# An antibody Fv against the cyclin-dependent kinases regulatory subunit

## The starting design

The starting design is an antibody Fv modelled across a helix, a loop and the adjoining strands of its target, the eukaryotic cyclin-dependent kinases regulatory subunit. All structures and changes in binding described here are computed predictions, with no laboratory measurement behind them.

Target: MGEDEGSKQIYYSDKYFDEQYEYRHVTLPRELLKQVPKTHLMSEEEWRSLGVQQSLGWVHYMIHEPEPHILLFRRPLSKDEQK

Starting design: VH: EVTLKESGPALVKPTQTLTLTCTFSGFSLSEPLVGVGWIRQPPGKALEWLANILGDGAKHYNPSLKNRLTISKDTSKNQVVLTMTNMDPVDTATYYCARGDLSLLDVWGQGTMVTVSS VL: DIQMTQSPSSLSASVGDRVTITCLASYDIYEILAWYQQKPGKAPKLLIYAASTLQSGVPSRFSGSGSGTDYTLTISSLQPEDFATYYCQQRADRPLTFGGGTKVEIK

Backbone model:
Amino acid sequence: MGEDEGSKQIYYSDKYFDEQYEYRHVTLPRELLKQVPKTHLMSEEEWRSLGVQQSLGWVHYMIHEPEPHILLFRRPLSKDEQK
Amino acid sequence: EVTLKESGPALVKPTQTLTLTCTFSGFSLSEPLVGVGWIRQPPGKALEWLANILGDGAKHYNPSLKNRLTISKDTSKNQVVLTMTNMDPVDTATYYCARGDLSLLDVWGQGTMVTVSS
Amino acid sequence: DIQMTQSPSSLSASVGDRVTITCLASYDIYEILAWYQQKPGKAPKLLIYAASTLQSGVPSRFSGSGSGTDYTLTISSLQPEDFATYYCQQRADRPLTFGGGTKVEIK
Repeated sequence: MGEDEGSKQIYYSDKYFDEQYEYRHVTLPRELLKQVPKTHLMSEEEWRSLGVQQSLGWVHYMIHEPEPHILLFRRPLSKDEQK
Repeated sequence: EVTLKESGPALVKPTQTLTLTCTFSGFSLSEPLVGVGWIRQPPGKALEWLANILGDGAKHYNPSLKNRLTISKDTSKNQVVLTMTNMDPVDTATYYCARGDLSLLDVWGQGTMVTVSS
Repeated sequence: DIQMTQSPSSLSASVGDRVTITCLASYDIYEILAWYQQKPGKAPKLLIYAASTLQSGVPSRFSGSGSGTDYTLTISSLQPEDFATYYCQQRADRPLTFGGGTKVEIK
């Protein structure tokens, strides 16, 4: 689902890949912006507490400084996925 | 060096469909965090965001114009295309394309003026 | 939609003056705000993002501040090349709306 149809929902991008990782970005609606840290990467407990729902292993690996409510996630590919 | 350039007709009649092409270099839409957006500016008036498309194919439209806009990309040609249906004289504006990380507009094209009149 | 009200719509100032331009958002935008400079006949140029972070290559006389709904662009000592129109843009929620612009004229 590459299209964002509403500002009141958490938006989940399609996954994209490099040789070592799969990636996803998650956009929080404006109602959650107060709770987004600007200076530290969120733990799994933190981003799950905001309502982000995704499988295990995703790491908030980078703060997108201009728009920190766009959460940048990655997780390692398995050896079978790494070619 | 990153550059973008808009191309399309300078004059469109009311009710016609406008097609604009953004041709860029120095980056690729195969990069998943990169996007191209379209912004317009009527003469002497403020900037208005229209749409964007990301490297992963995600598309976003200004809701006030959503039924009139279609954005697409051709990654092999380094092009993004915007179509806008049912043009009206109020749509007379300079149209810009711009590159951004996820939506930050850090490099802009020079713009192309589109006049809508009979 | 989040509305951005920019003031003043125009101003005249002398070289060396301190210039202040404001933007008010209709909803808290949590410092997710950009400032652009546009010279006549040219495309806008990004000056500031995240309310206060200068884009690379932007002179230090430009600064941004603010929080919540109230944001300010300051030019500490106006130069002849700063004659332009300035726009704010909120990027917290779509559509990514712009302010109405402030035209800065040199006396």

The prefixes H: and L: mark the antibody's heavy and light chains, and target residues have no prefix. Numbering is sequential along each chain.

The light chain covers the target helix, where L:Ile2, L:Tyr27 and L:Asp93 surround Arg30 and L:Tyr30 lies against Leu33 and Lys34. Both chains meet the loop running from His64 to His69, while H:Leu33 and H:Leu102 reach the strands. Each candidate is made from the best design so far, called the reference, and compared with it.

## L:Asp93Thr

L:Asp93Thr, in CDR-L3, is predicted to impair binding. The aspartate rests against Arg30 and forms a salt bridge with it, which neutral threonine cannot do. Loss of that pairing is a plausible cause, although the candidate has no reliable pose to confirm it.

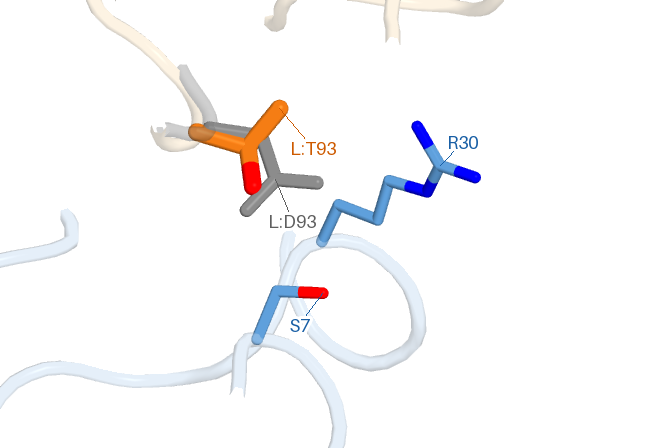
L:Asp93Thr laid onto the reference pose, with the old side chain gray, the new one orange and target residues Ser7 and Arg30 blue. In every panel, a dashed line is a polar contact in that particular model; the text goes by what most predictions agree on, which may be fewer bonds.

## L:Tyr30Asp/L:Thr53Asn/L:Arg91Met

Together, L:Tyr30Asp/L:Thr53Asn/L:Arg91Met are predicted to impair binding. In the reference, L:Tyr30 covers Leu33 and Lys34, L:Thr53 grazes Glu65, and L:Arg91 pairs with Glu67. All three light-chain CDRs change at once and the resulting placement is uncertain, so no single mutation can be blamed.

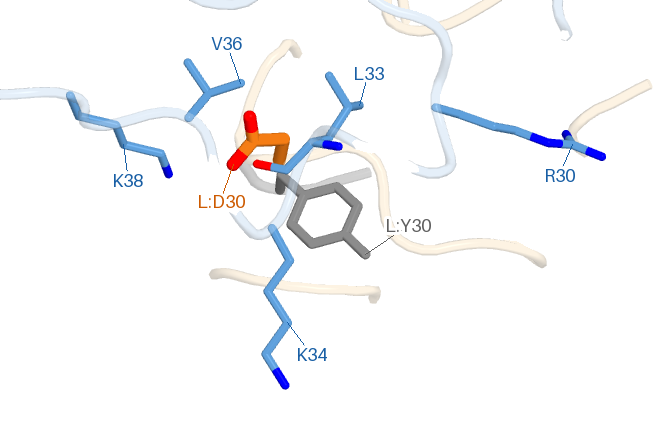
L:Tyr30Asp laid onto the reference pose, with target Leu33, Lys34 and Lys38.

## L:Tyr27Met

The CDR-L1 mutation L:Tyr27Met is predicted to impair binding. Tyrosine lies against Arg30, and an aromatic ring is a good partner for arginine's flat, charged end. Flexible methionine probably replaces that surface poorly, though its own contacts cannot be established.

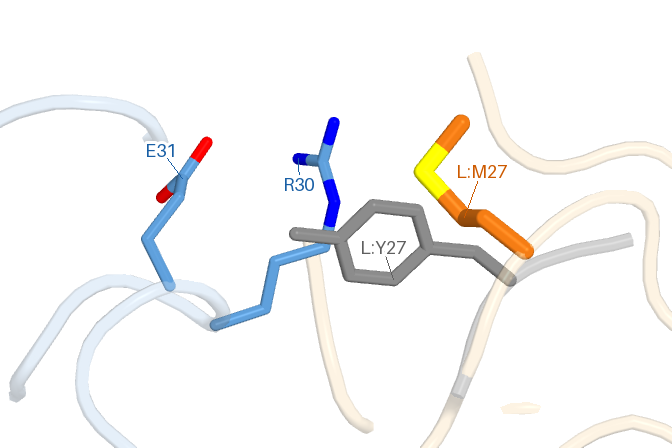
L:Tyr27Met beside target Arg30 and Glu31.

## L:Asp93Ser

Impaired binding is also predicted for L:Asp93Ser. The candidate cannot be placed with confidence, but serine lacks threonine's branch and still falls short. This suggests that the missing charge opposite Arg30 matters more than crowding.

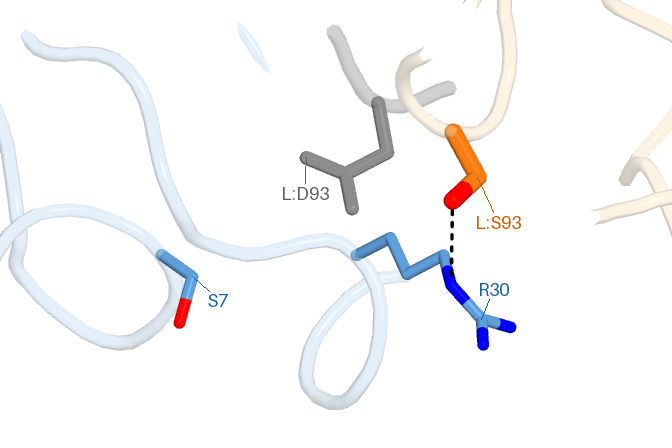
L:Asp93Ser with target Ser7 and Arg30.

## L:Tyr27Leu

L:Tyr27Leu is predicted to impair binding, and it yields no dependable pose. Leucine, like methionine, offers Arg30 a nonpolar side chain without a ring. Hydrophobic character alone seems an inadequate substitute for tyrosine here.

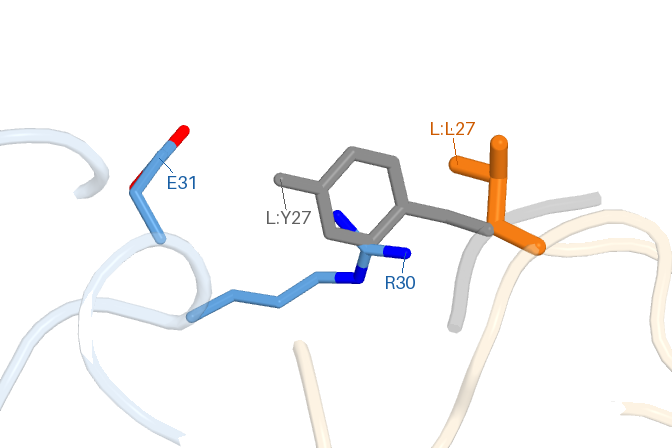
L:Tyr27Leu beside target Arg30 and Glu31.

## L:Arg94Tyr

In CDR-L3, L:Arg94Tyr is predicted to impair binding. The arginine forms a salt bridge with Asp4, near the target's amino terminus. Where the tyrosine settles is unclear, but its lack of positive charge may account for the result.

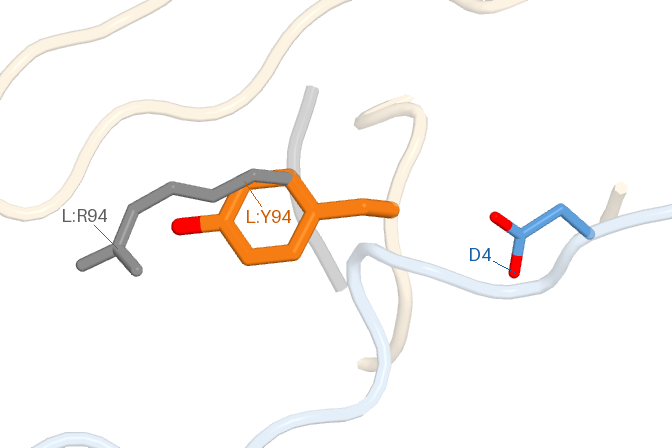
L:Arg94Tyr with target Asp4.

## L:Asp93Glu

L:Asp93Glu is predicted to impair binding. Glutamate keeps the negative charge but carries it one methylene farther out. With no trustworthy pose to inspect, the inference from threonine, serine and glutamate is that pairing with Arg30 depends on both charge and reach.

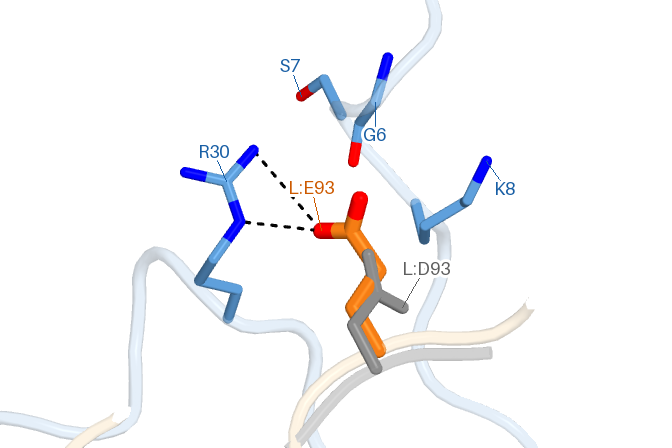
L:Asp93Glu with target Gly6, Ser7, Lys8 and Arg30.

## H:Leu33Ile/H:Leu102Asp/L:Arg91Tyr

The combination H:Leu33Ile/H:Leu102Asp/L:Arg91Tyr is predicted to impair binding. In the reference, H:Leu33 touches Leu72, H:Leu102 sits against His64 and Ile70, and L:Arg91 pairs with Glu67. Burying a carboxylate beside Ile70 could be costly, but the new geometry is unresolved and either accompanying mutation may contribute.

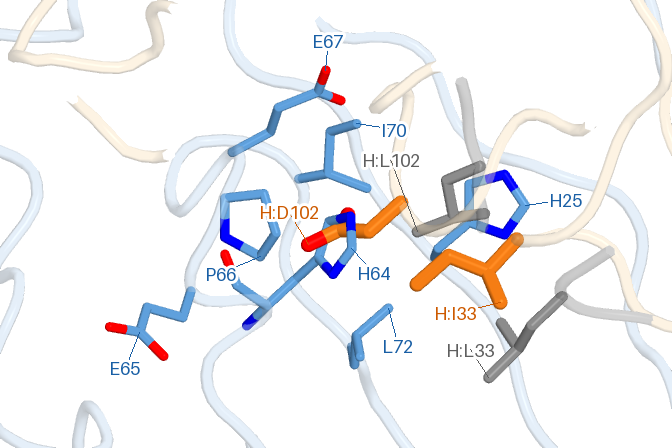
H:Leu102Asp and H:Leu33Ile laid onto the reference pose, with target His25, His64, Ile70 and Leu72.

## L:Tyr30Asp/L:Tyr49Asp/L:Asp93Asn

For L:Tyr30Asp/L:Tyr49Asp/L:Asp93Asn, the prediction is impaired binding. One ring is withdrawn from Leu33 and Lys34, another from Pro66, and the charge facing Arg30 is neutralized. That last change echoes the other losses at L:Asp93, but the three effects cannot be separated and no reliable arrangement emerges.

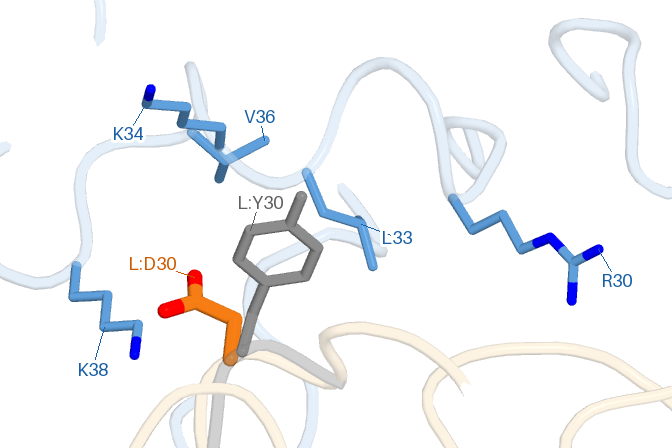
L:Tyr30Asp superimposed on the reference pose, with target Arg30, Leu33, Lys34 and Lys38.

## H:Leu102His

H:Leu102His, in CDR-H3, is predicted to impair binding. Leucine fits against His64 and Ile70, where the target loop meets a strand. Histidine is flatter and more polar, and presumably suits this patch less well, although its position remains uncertain.

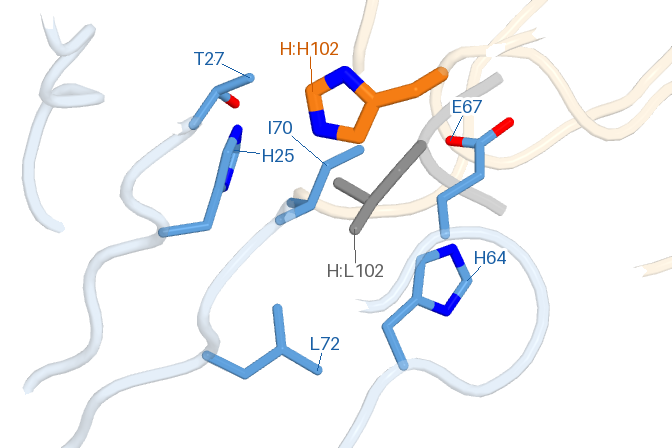
H:Leu102His laid onto the reference pose, with target His25, His64, Ile70 and Leu72.

## H:Glu31Tyr/L:Tyr30Leu/L:Arg94Lys

H:Glu31Tyr/L:Tyr30Leu/L:Arg94Lys is predicted to impair binding, so the starting design remains the reference. H:Glu31 has no consistent partner on the target. The other mutations shrink the side chain covering Leu33 and Lys34 and shorten the one reaching Asp4. Without a credible pose, the contacts do not reveal which change matters.

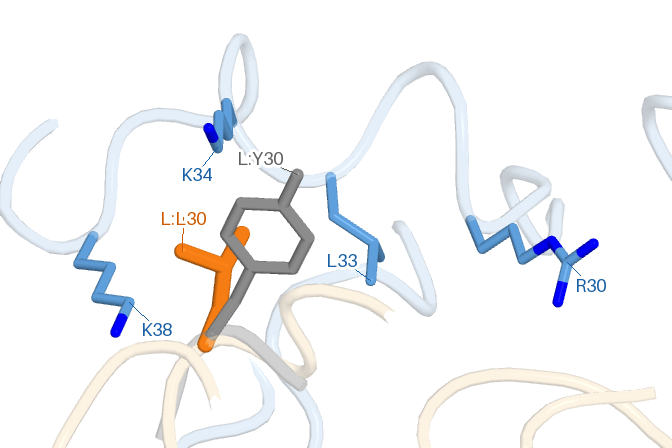
L:Tyr30Leu with target Arg30, Leu33, Lys34 and Lys38.

## H:Asp56Ser

H:Asp56Ser, in CDR-H2, is predicted to improve binding, and this candidate becomes the reference. The aspartate only brushes Ser13, Asp14, Tyr16 and His25, whereas serine settles against Tyr16. Elsewhere, L:Thr53 gains a hydrogen bond to Glu65. A small neutral group is probably easier to accommodate than an unpaired carboxylate close to the target's own Asp14.

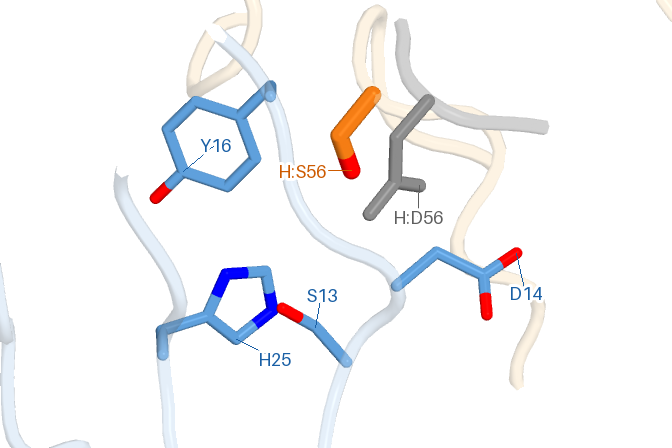
H:Asp56Ser with target Ser13, Asp14, Tyr16 and His25.

## L:Tyr49Ile/L:Arg91Phe/L:Ala92Leu

L:Tyr49Ile/L:Arg91Phe/L:Ala92Leu is predicted to leave binding about the same and is not carried forward. L:Ile49 keeps the contact with Pro66, and L:Phe91 exchanges the Glu67 salt bridge for packing against Pro66 and Glu67. L:Leu92 retains the backbone hydrogen bond to His69 while adding contact with Arg30, Leu33 and His69.

These gains appear to be offset nearby. L:Tyr30 loses its backbone hydrogen bond to Lys38, L:Ile32 its contact with Glu67, and L:Thr53 its hydrogen bond to Glu65.

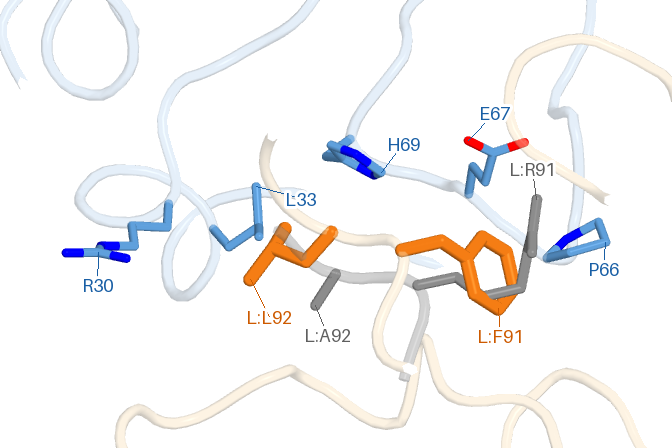
L:Ala92Leu and L:Arg91Phe with target Arg30, Leu33, Pro66, Glu67 and His69.

## H:Asp101Ile/L:Tyr30Asp/L:Arg91Lys

H:Asp101Ile/L:Tyr30Asp/L:Arg91Lys is predicted to improve binding greatly, and all three mutations enter the reference. In CDR-H3, H:Asp101 scarcely reaches His64 and Glu67, whereas isoleucine lies against His64 and makes a backbone hydrogen bond to it. L:Lys91 touches Glu67 without arginine's salt bridge, and H:Leu104 gains a backbone hydrogen bond to that glutamate.

At the helix, L:Asp30 preserves tyrosine's contacts with Leu33 and Lys34 and its backbone hydrogen bond to Lys38, while adding salt bridges to both lysines. Nearby L:Asp28 now also touches Lys34 and pairs with its charge.

Better charge matching is a reasonable explanation, since an acid leaves the neighborhood of Glu67 and another arrives between two lysines. The credit belongs to the set, however: L:Tyr30Asp also appears in two unfavorable combinations and is not tested alone.

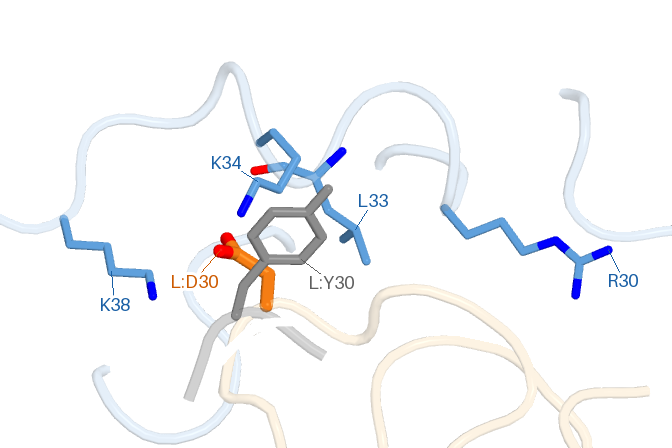
L:Tyr30Asp with target Arg30, Leu33, Lys34 and Lys38.

## L:Tyr49Trp

The framework mutation L:Tyr49Trp leaves predicted binding essentially unchanged, and the reference keeps tyrosine. The larger ring extends from Pro66 onto Glu65, but that glutamate loses its contact with L:Ala50 and its hydrogen bond with L:Thr53. Tryptophan seems merely to replace what its neighbors already supply.

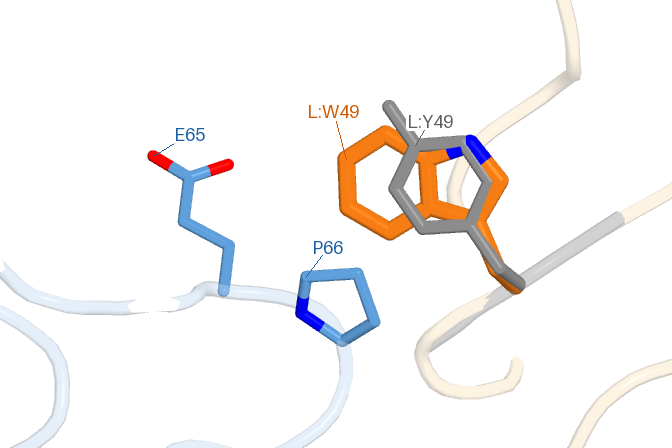
L:Tyr49Trp beside target Glu65 and Pro66.

## H:Ser56Lys

H:Ser56Lys is predicted to impair binding, so serine stays. Both residues rest against Tyr16, and the contacts do not explain the difference. Since serine outperforms both an acid and a base, the site may prefer a small, uncharged side chain.

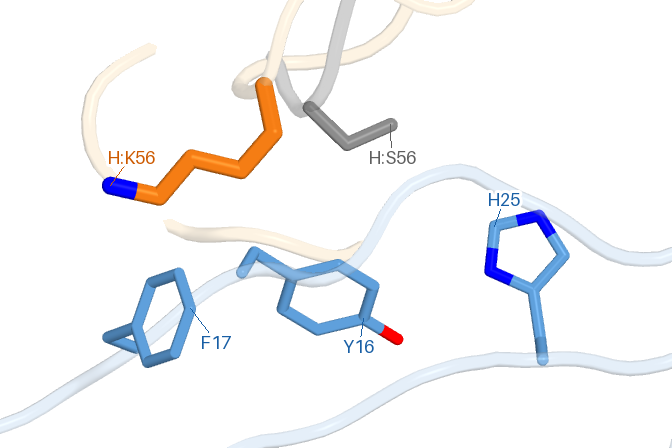
H:Ser56Lys with target Tyr16, Phe17 and His25.

## H:Leu102Phe/L:Tyr27Leu/L:Tyr49Met

H:Leu102Phe/L:Tyr27Leu/L:Tyr49Met is predicted to impair binding severely and is set aside. H:Phe102 adds Leu72 to leucine's contacts with His25, His64 and Ile70. L:Leu27 still meets Arg30, but L:Met49 nearly loses touch with Pro66.

Elsewhere, L:Asp28 gains a backbone hydrogen bond to Arg30 but stops packing against Lys34, L:Ile2 leaves Arg30, and H:Leu104 loses its backbone hydrogen bond to Glu67. The pattern suggests a disturbed fit across both chains. Only L:Tyr27Leu has been tested alone, also unfavorably, so the share of the other two is unknown.

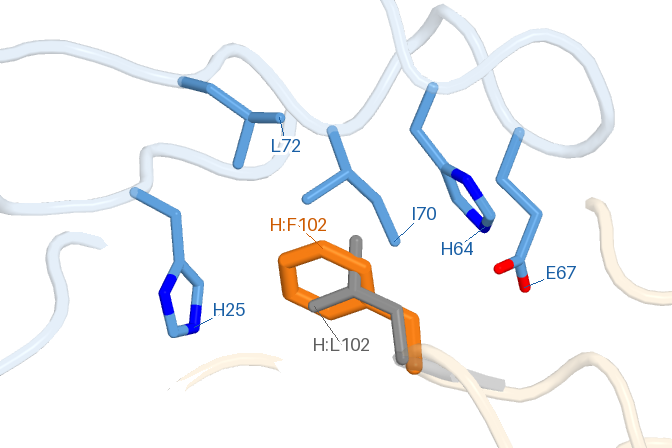
H:Leu102Phe with target His25, His64, Ile70 and Leu72.

## L:Lys91Leu

L:Lys91Leu, in CDR-L3, is predicted to improve binding and is carried forward. Leucine keeps the contact with Glu67 and gains a backbone hydrogen bond to His69. Because the lysine forms no salt bridge, removing its charge probably costs little, and a compact nonpolar side chain may let the backbone sit better against the target loop.

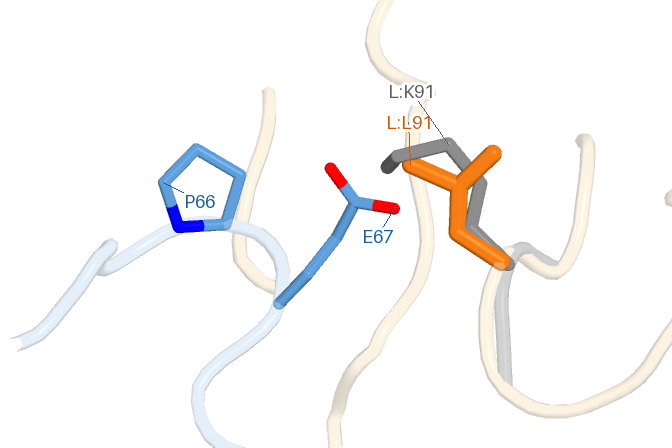
L:Lys91Leu beside target Pro66 and Glu67.

## The resulting design

The best design of the series carries H:Asp56Ser/H:Asp101Ile/L:Tyr30Asp/L:Arg91Leu relative to the start. It is predicted to bind far better than the starting design, and its interface is modelled with confidence.

Final design: VH: EVTLKESGPALVKPTQTLTLTCTFSGFSLSEPLVGVGWIRQPPGKALEWLANILGSGAKHYNPSLKNRLTISKDTSKNQVVLTMTNMDPVDTATYYCARGILSLLDVWGQGTMVTVSS VL: DIQMTQSPSSLSASVGDRVTITCLASYDIDEILAWYQQKPGKAPKLLIYAASTLQSGVPSRFSGSGSGTDYTLTISSLQPEDFATYYCQQLADRPLTFGGGTKVEIK

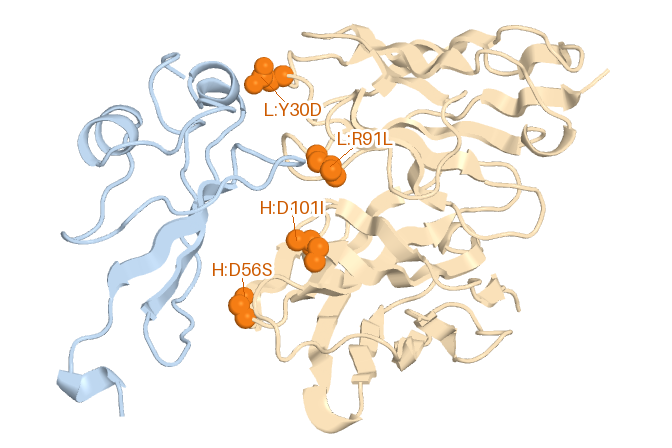
The whole final complex, with the target pale blue, the antibody pale orange and the side chains that differ from the start as orange spheres.

## What this target wants from a binder

Along the basic helix and the adjacent Lys38, the predictions favor short acidic side chains supported by an aromatic ring. L:Asp93 and L:Tyr27 hold Arg30, L:Asp28 pairs with Lys34, and L:Asp30 pairs with both Lys34 and Lys38.

At the loop from His64 to His69, they favor nonpolar packing and hydrogen bonds, despite the loop's glutamates. H:Ile101, H:Ser103, H:Leu104, L:Leu91 and L:Ala92 make backbone hydrogen bonds there, while tyrosine or tryptophan at L:49 covers Pro66. On the neighboring strands and Tyr16, the favored design places leucines at H:33 and H:102 and a small neutral serine at H:56.

The predictions argue against neutralizing or lengthening L:Asp93, removing the ring of L:Tyr27, placing a polar residue at H:102 or putting a charge at H:56. They also favor keeping L:Arg94, although its salt bridge to Asp4 is not among the final contacts. Extra bulk deserves caution, because candidates that gain contacts through larger side chains can lose others nearby and show no improvement in predicted binding.